# Side-chain replacements in a minibinder against peptidase inhibitor family I36

An exposed β-sheet surface poses a mixed chemical problem: backbone groups need hydrogen-bond partners, aromatic rings favor nonpolar cover, and the charges between them need water or a countercharge. An 82-residue minibinder faced such a site on its target, a protein of peptidase inhibitor family I36. All structures and outcomes here were predicted by a model, and none was measured experimentally.

Target sequence: MRLRSALLAALGAALLTATTPASASAATGQFRYDYVTEEGYEATGFLNSPPSGRCIDLPGVGEDNPQPGHSPKNRTDAPATVFTDANCEGSSFTLRPRTGGASERLKVRSVVFN

Starting binder: QLSLEELAEKALEIMEKKYPLNAEVVARFAKNDEDAVYLVGALAYNILDGSQYILLDPKEIKKKYSKEEIRKMLEEFIKELQ

Modelled complex:
Amino acid sequence: MRLRSALLAALGAALLTATTPASASAATGQFRYDYVTEEGYEATGFLNSPPSGRCIDLPGVGEDNPQPGHSPKNRTDAPATVFTDANCEGSSFTLRPRTGGASERLKVRSVVFN
Amino acid sequence: QLSLEELAEKALEIMEKKYPLNAEVVARFAKNDEDAVYLVGALAYNILDGSQYILLDPKEIKKKYSKEEIRKMLEEFIKELQ
Repeated sequence: MRLRSALLAALGAALLTATTPASASAATGQFRYDYVTEEGYEATGFLNSPPSGRCIDLPGVGEDNPQPGHSPKNRTDAPATVFTDANCEGSSFTLRPRTGGASERLKVRSVVFN
Repeated sequence: QLSLEELAEKALEIMEKKYPLNAEVVARFAKNDEDAVYLVGALAYNILDGSQYILLDPKEIKKKYSKEEIRKMLEEFIKELQ
């Protein structure tokens, strides 16, 4: 109920109860990446309306998988900065909002939406 | 009662509107209508369950889920999202 209460407080107009809408810091839309499981099967990962402003380790492509994710596609309304390593470490590349994407040559293990 | 194929078609129509990146997977990996049914069911389950990844190989999906389970996944998706 916190999110609904925060929305009601913003609508209810107590001046000093104006919410700090950090929780509204979510990218709207989808982000997708491809990978190969440890068992050798093709897989894809999806982040739907992911939170912005914090590092997201991409499911299935942590350090226990020798193969990183690849071929990211950004169909959110925010830029997506992808990283070669977990915890938003290593080399990075920023994908444009709504249209950003890259080939299998771009290897990814984490992402942040800004 | 709709057939599995009719359920999958209806679910895919909803998915194309609300989760287009999930729907794209069907065209990439289905070789025939049966593959498409299984892929749509698994994608629908992935969306409702909150899972953030899916296996793309229809042969592996067919090993994992029965037709009865796929039907339930399609029906629940349509119920929740239409």

At the start, binder L21 lay against target Q30, F31, R32, F46, K73 and R75, and its backbone hydrogen-bonded to Q30 and R32. Binder loop residues Q52, I54 and L56 paired backbone to backbone with target strand residues F46, T44 and E42, respectively.

## Trial 1: E24→Y/I54→F/E60→V

E24→Y/I54→F/E60→V was predicted to be very harmful relative to the start, and gave no reliable pose. Binder E24 had formed salt bridges with target R32 and K73, I54 had touched target F46, and E60 had hydrogen-bonded to target Y41. Lost polar partners or added bulk could have been responsible.

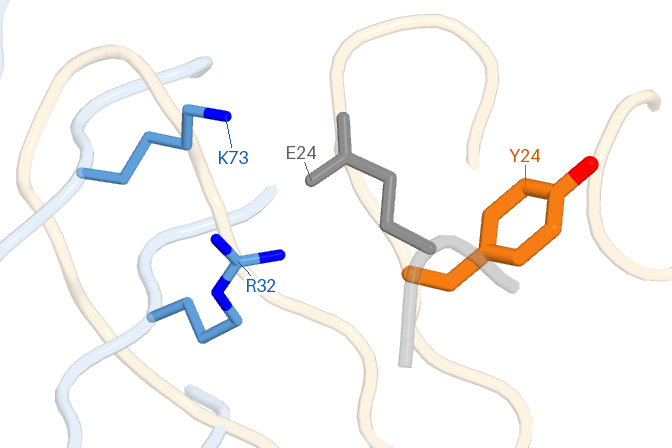
E24→Y overlaid on the earlier pose near target R32 and K73, with the old side chain gray, the new one orange and target residues blue. Each close-up shows one of several predicted models, with close polar atoms joined by dashes; the text follows the consensus of the predictions, so the two can differ.

## Trial 2: N22→W/L43→A/Y53→W

The prediction for N22→W/L43→A/Y53→W was strongly harmful, with the binder's placement uncertain. Binder N22 had hydrogen-bonded to target Q30 and, with L43, covered target F46, while Y53 had rested on target Y35. The tryptophans may have crowded the site as alanine withdrew nonpolar cover.

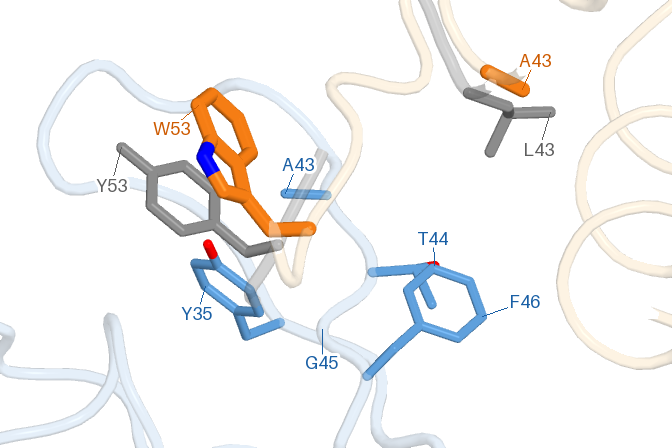
Y53→W and L43→A with target Y35 and A43 through F46.

## Trial 3: N22→E/G41→A/L56→I

Together, N22→E/G41→A/L56→I were predicted to be very harmful. Glutamate put a charge where binder N22 had met target Q30 and F46, and isoleucine moved a branch point beside target E42 through T44. Binder G41 had made no lasting target contact. Without a dependable pose, the cause stayed unresolved.

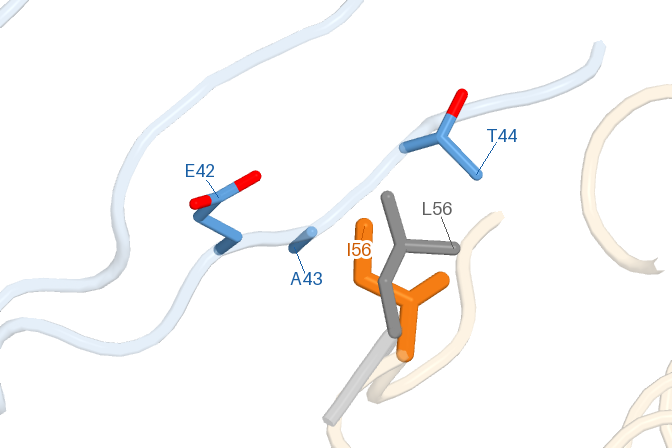
L56→I overlaid on the earlier pose beside target E42, A43 and T44.

## Trial 4: L21→D

On its own, L21→D was predicted to be severely harmful, leaving no credible complex. Aspartate might seem suited to target R32, K73 and R75, but these side chains also have long hydrocarbon stems. Leucine probably fitted those stems and the neighboring rings better than a short carboxylate, which is costly to remove from water.

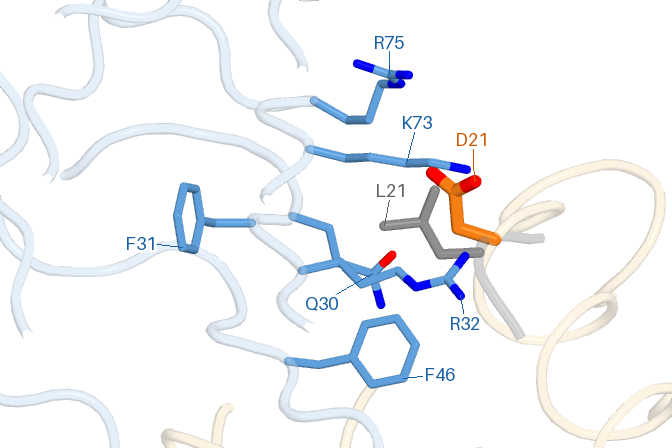
L21→D among target Q30, F31, R32, F46, K73 and R75.

## Trial 5: N22→M

N22→M was predicted to be harmful. Methionine still touched target F46 but lost the hydrogen bond to target Q30. Binder Y19, L43 and Q52 also lost their respective contacts with target N48, F46 and P59, suggesting that the small amide helped seat the wider interface.

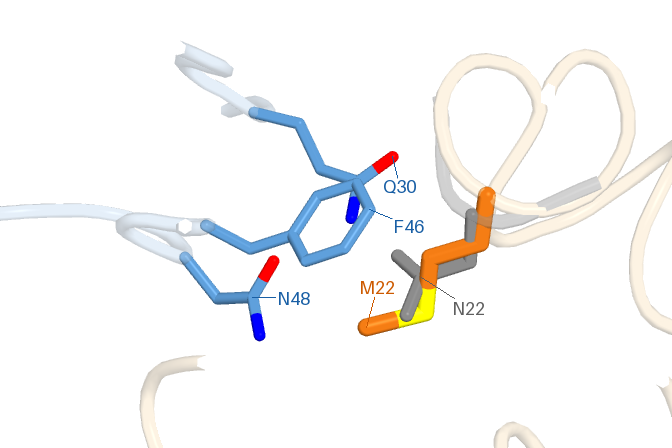
N22→M near target Q30, F46 and N48, with the old binder overlaid on the new pose.

## Trial 6: L21→D/Q52→E/E60→L

L21→D/Q52→E/E60→L came out as very harmful in the prediction, with no trustworthy pose. Binder Q52 had touched target P59, and E60 had hydrogen-bonded to target Y41. Since L21→D alone had been so damaging, little could be learned about its companions.

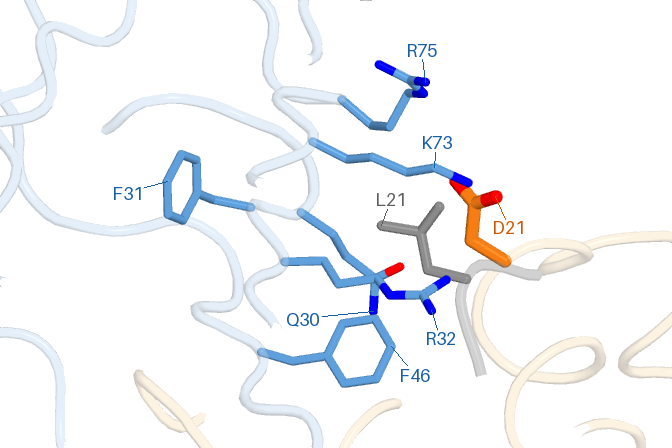
L21→D beside target Q30 through R32, F46, K73 and R75.

## Trial 7: L21→E/N22→E/L56→I

A strongly harmful effect was predicted for L21→E/N22→E/L56→I, and the binder could not be placed reliably. Adjacent acids replaced the binder residues that had covered target Q30 and F46. Burying those charges seemed a likelier cause than the conservative loop replacement.

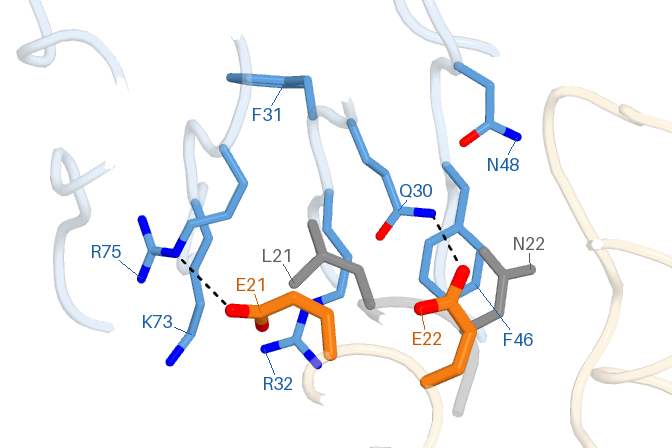
L21→E and N22→E with target Q30, R32, F46 and their neighbors.

## Trial 8: Y19→R/R28→L/L56→A

Y19→R/R28→L/L56→A was predicted to be very harmful and yielded no convincing pose. Replacing binder R28 removed a like charge near target R32, but also the salt-bridge partner of target D34. Binder Y19 gave up the ring that had met target Q30 and N48, and alanine offered the target strand less surface. Any of these could have mattered.

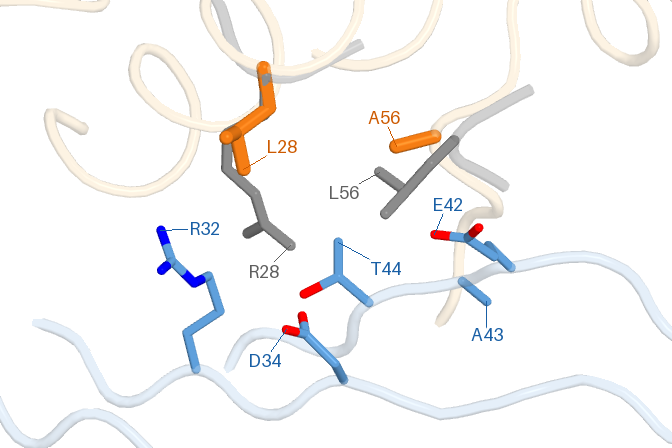
L56→A and R28→L overlaid on the earlier pose near target R32, D34 and E42 through T44.

## Trial 9: L55→P

For L55→P, the predicted effect was harmful. Leucine had only grazed target Y41, E42 and A43, and proline grazed just E42. The binder shifted, bringing its Y53 against target A43. Proline's restricted backbone may have distorted the loop between the strand-pairing residues.

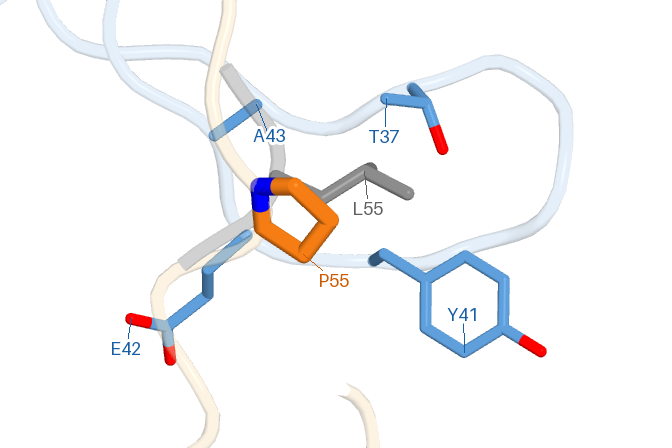
L55→P with target T37, Y41, E42 and A43.

## Trial 10: L21→V/N22→M/N46→M

L21→V/N22→M/N46→M was predicted to be harmful. Binder V21 kept the backbone bond to target R32 but no longer reached F31 or K73, and neither V21 nor M22 hydrogen-bonded to target Q30. Binder M46 settled against target F46, apparently without compensating. N22→M was already harmful alone, so valine's share was unclear.

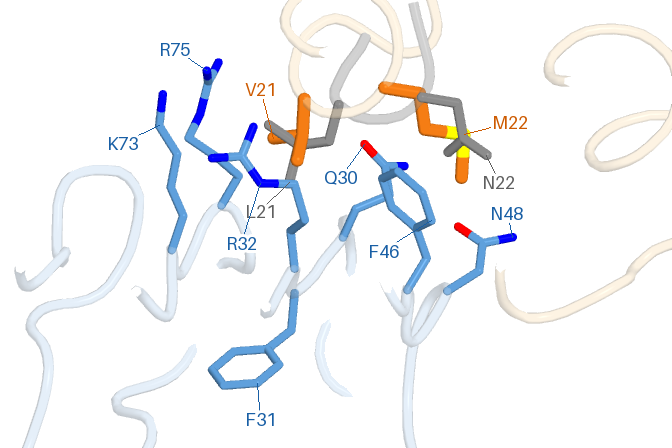
L21→V and N22→M around target Q30, F31, R32, F46 and K73.

## Trial 11: E16→A/D49→K/L56→I

E16→A/D49→K/L56→I was predicted to be helpful, and replaced the start as the best design so far. Binder A16 met target A10, where glutamate had made no stable contact, and binder L12 and V26 gained contact with target L7. Binder I56 kept leucine's interactions, while position 49 still had no steady partner. Alanine may have let the nonpolar target helix approach, though no replacement was isolated.

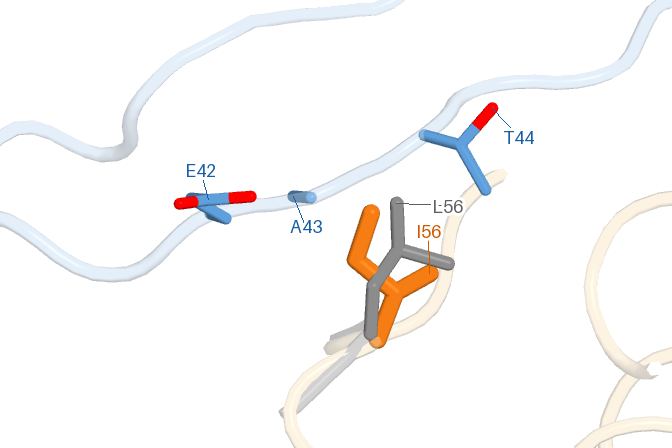
L56→I beside target E42, A43 and T44, with the old binder overlaid on the new pose.

## Trial 12: L21→D

Made on this new background, L21→D was predicted to be very harmful, again without a reliable pose. The added helix contacts apparently could not substitute for leucine's fit against target Q30, F31, R32, K73 and R75.

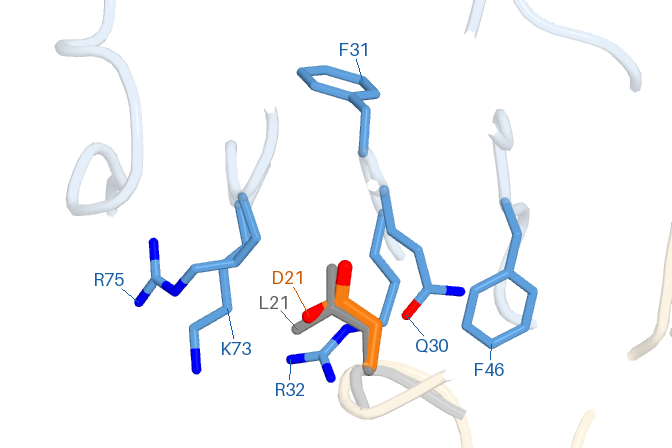
L21→D overlaid on the earlier pose among target Q30 through R32, F46, K73 and R75.

## Trial 13: E9→R

E9→R was predicted to be harmless but brought no gain, and was not kept. Binder E9 had touched target L3, whereas arginine found no steady partner, and binder L12 and V26 lost target L7. Those particular contacts therefore seemed dispensable.

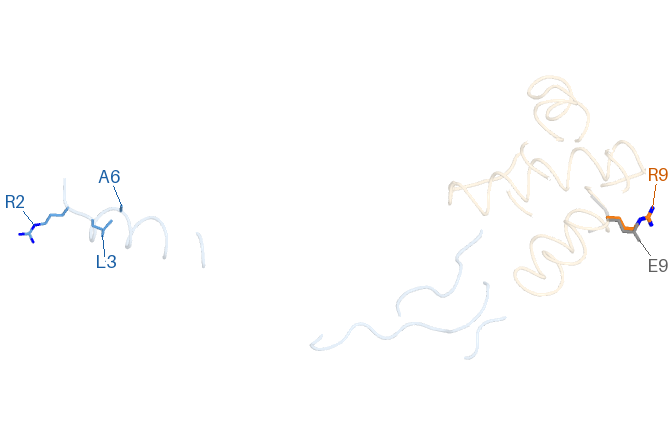
E9→R near target R2, L3 and A6.

## Trial 14: L21→Y/I54→A/I56→M

The model rated L21→Y/I54→A/I56→M as severely harmful and could not settle on a pose. Tyrosine may have been too large for leucine's niche beside target F31 and R32. Alanine removed bulk that had covered target F46, and methionine added flexibility beside the target strand.

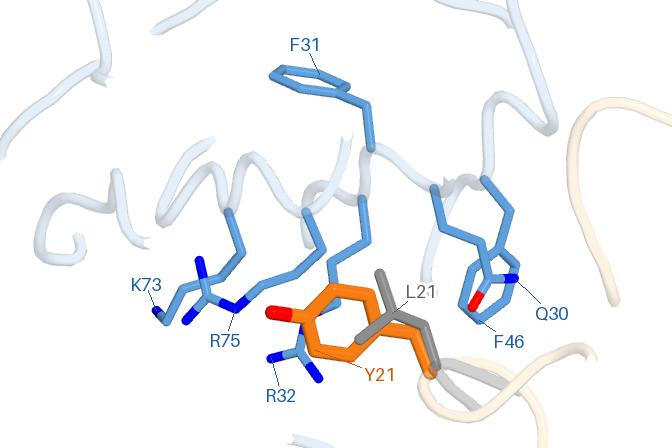
L21→Y with target Q30, F31, R32, F46, K73 and R75.

## Trial 15: E5→M/N22→W/Q52→L

E5→M/N22→W/Q52→L was predicted to be very harmful. Binder W22 lay on target F46 and N48 without the Q30 hydrogen bond, L52 kept its backbone pairing but lost target P59, and M5 lost a glancing contact with target L3. The pose moved, perhaps to accommodate tryptophan, separating binder L43 from target F46 and binder Y53 from target Y35.

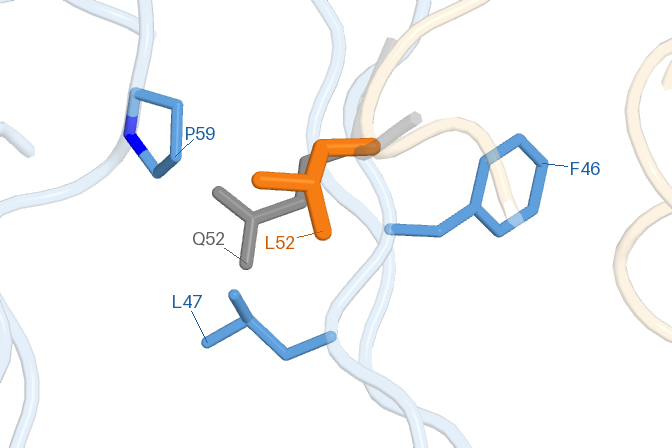
Q52→L near target F46, L47 and P59.

## Trial 16: Y53→L

A helpful effect was predicted for Y53→L, which was carried into the best design so far. Leucine kept the contact with target Y35 and added P59, although binder L43 lost target F46. The patch seemed to need nonpolar contact more than an aromatic ring.

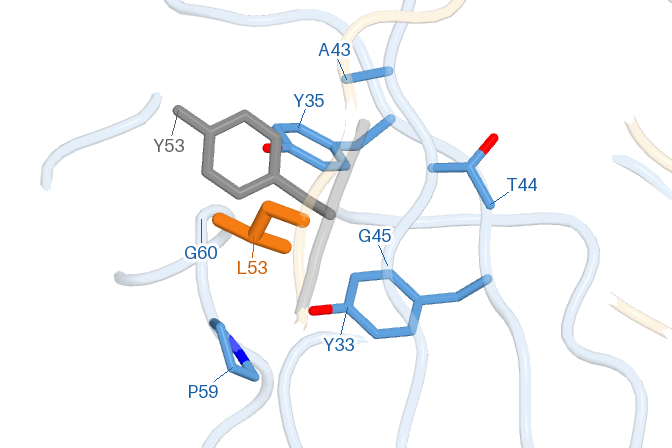
Y53→L among target Y33, Y35, A43, P59 and their neighbors.

## Trial 17: A8→I/K31→H/A36→G

A8→I/K31→H/A36→G was predicted to be strongly harmful. Binder A8 and A36 had touched target L3, and K31 had made a backbone hydrogen bond to target R4. None of the new residues held a steady contact. Isoleucine's bulk or glycine's flexibility may also have disturbed the binder's own helices.

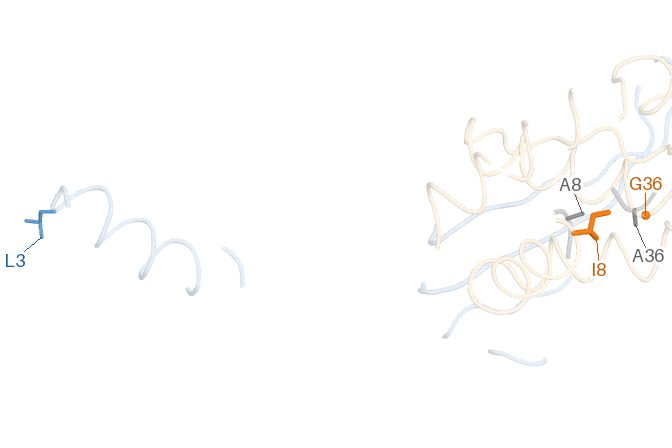
A8→I and A36→G beside target L3.

## Trial 18: L53→Y/I54→V/Y65→E

L53→Y/I54→V/Y65→E was predicted to be helpful and was kept. Binder Y53 retained target Y35 and traded P59 for T37 and A43. Binder V54 kept its backbone bond to target T44 and touched F46, which I54 had ceased to do. Binder L43 and N46 also gained target F46, and Y19 regained target N48, although Q52 lost its backbone pairing.

Tyrosine alone had fared worse than leucine, so the gain probably depended on I54→V, Y65→E or both. Binder position 65 had no steady target contact before or after, leaving any role unexplained.

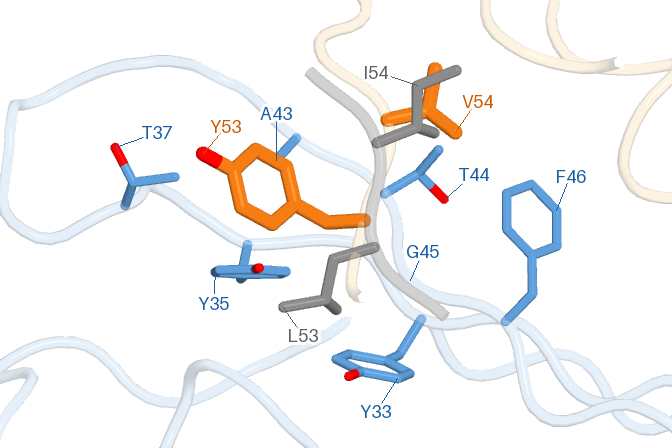
L53→Y and I54→V with target Y35, T37, A43, T44 and F46.

## The overall best: E16→A/D49→K/I54→V/L56→I/Y65→E

The design from trial 18 was predicted to be far better than the start, with a confidently modelled interface.

Final binder: QLSLEELAEKALEIMAKKYPLNAEVVARFAKNDEDAVYLVGALAYNILKGSQYVLIDPKEIKKKESKEEIRKMLEEFIKELQ

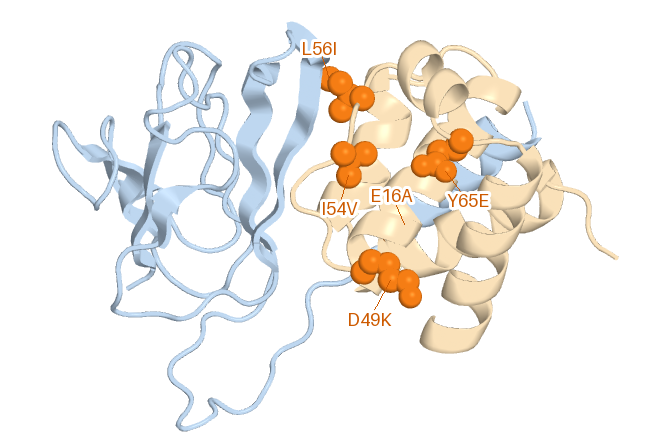
The whole final complex, with the target pale blue, the binder pale orange and side chains that differ from the start as orange spheres.

## What the predictions favored

The clearest preferences were for leucine at binder position 21, among the target's rings and basic side chains, and a small amide at 22 to hydrogen-bond with target Q30. Along the target strand, the predictions favored backbone pairing through branched nonpolar residues at binder positions 54 and 56, with leucine or tyrosine at 53 depending on the background.

Support for the other positions came only from combined replacements. The best design kept binder E24 opposite target R32 and K73, binder R28 opposite target D34, and binder L43 against target F46. It also had small alanines at binder positions 8, 16 and 36, each modelled against the target's nonpolar helix at some stage.

The predictions argued directly against aspartate at binder position 21, methionine at 22 and proline at 55. Less directly, they argued against glutamate or a large aromatic ring at either 21 or 22.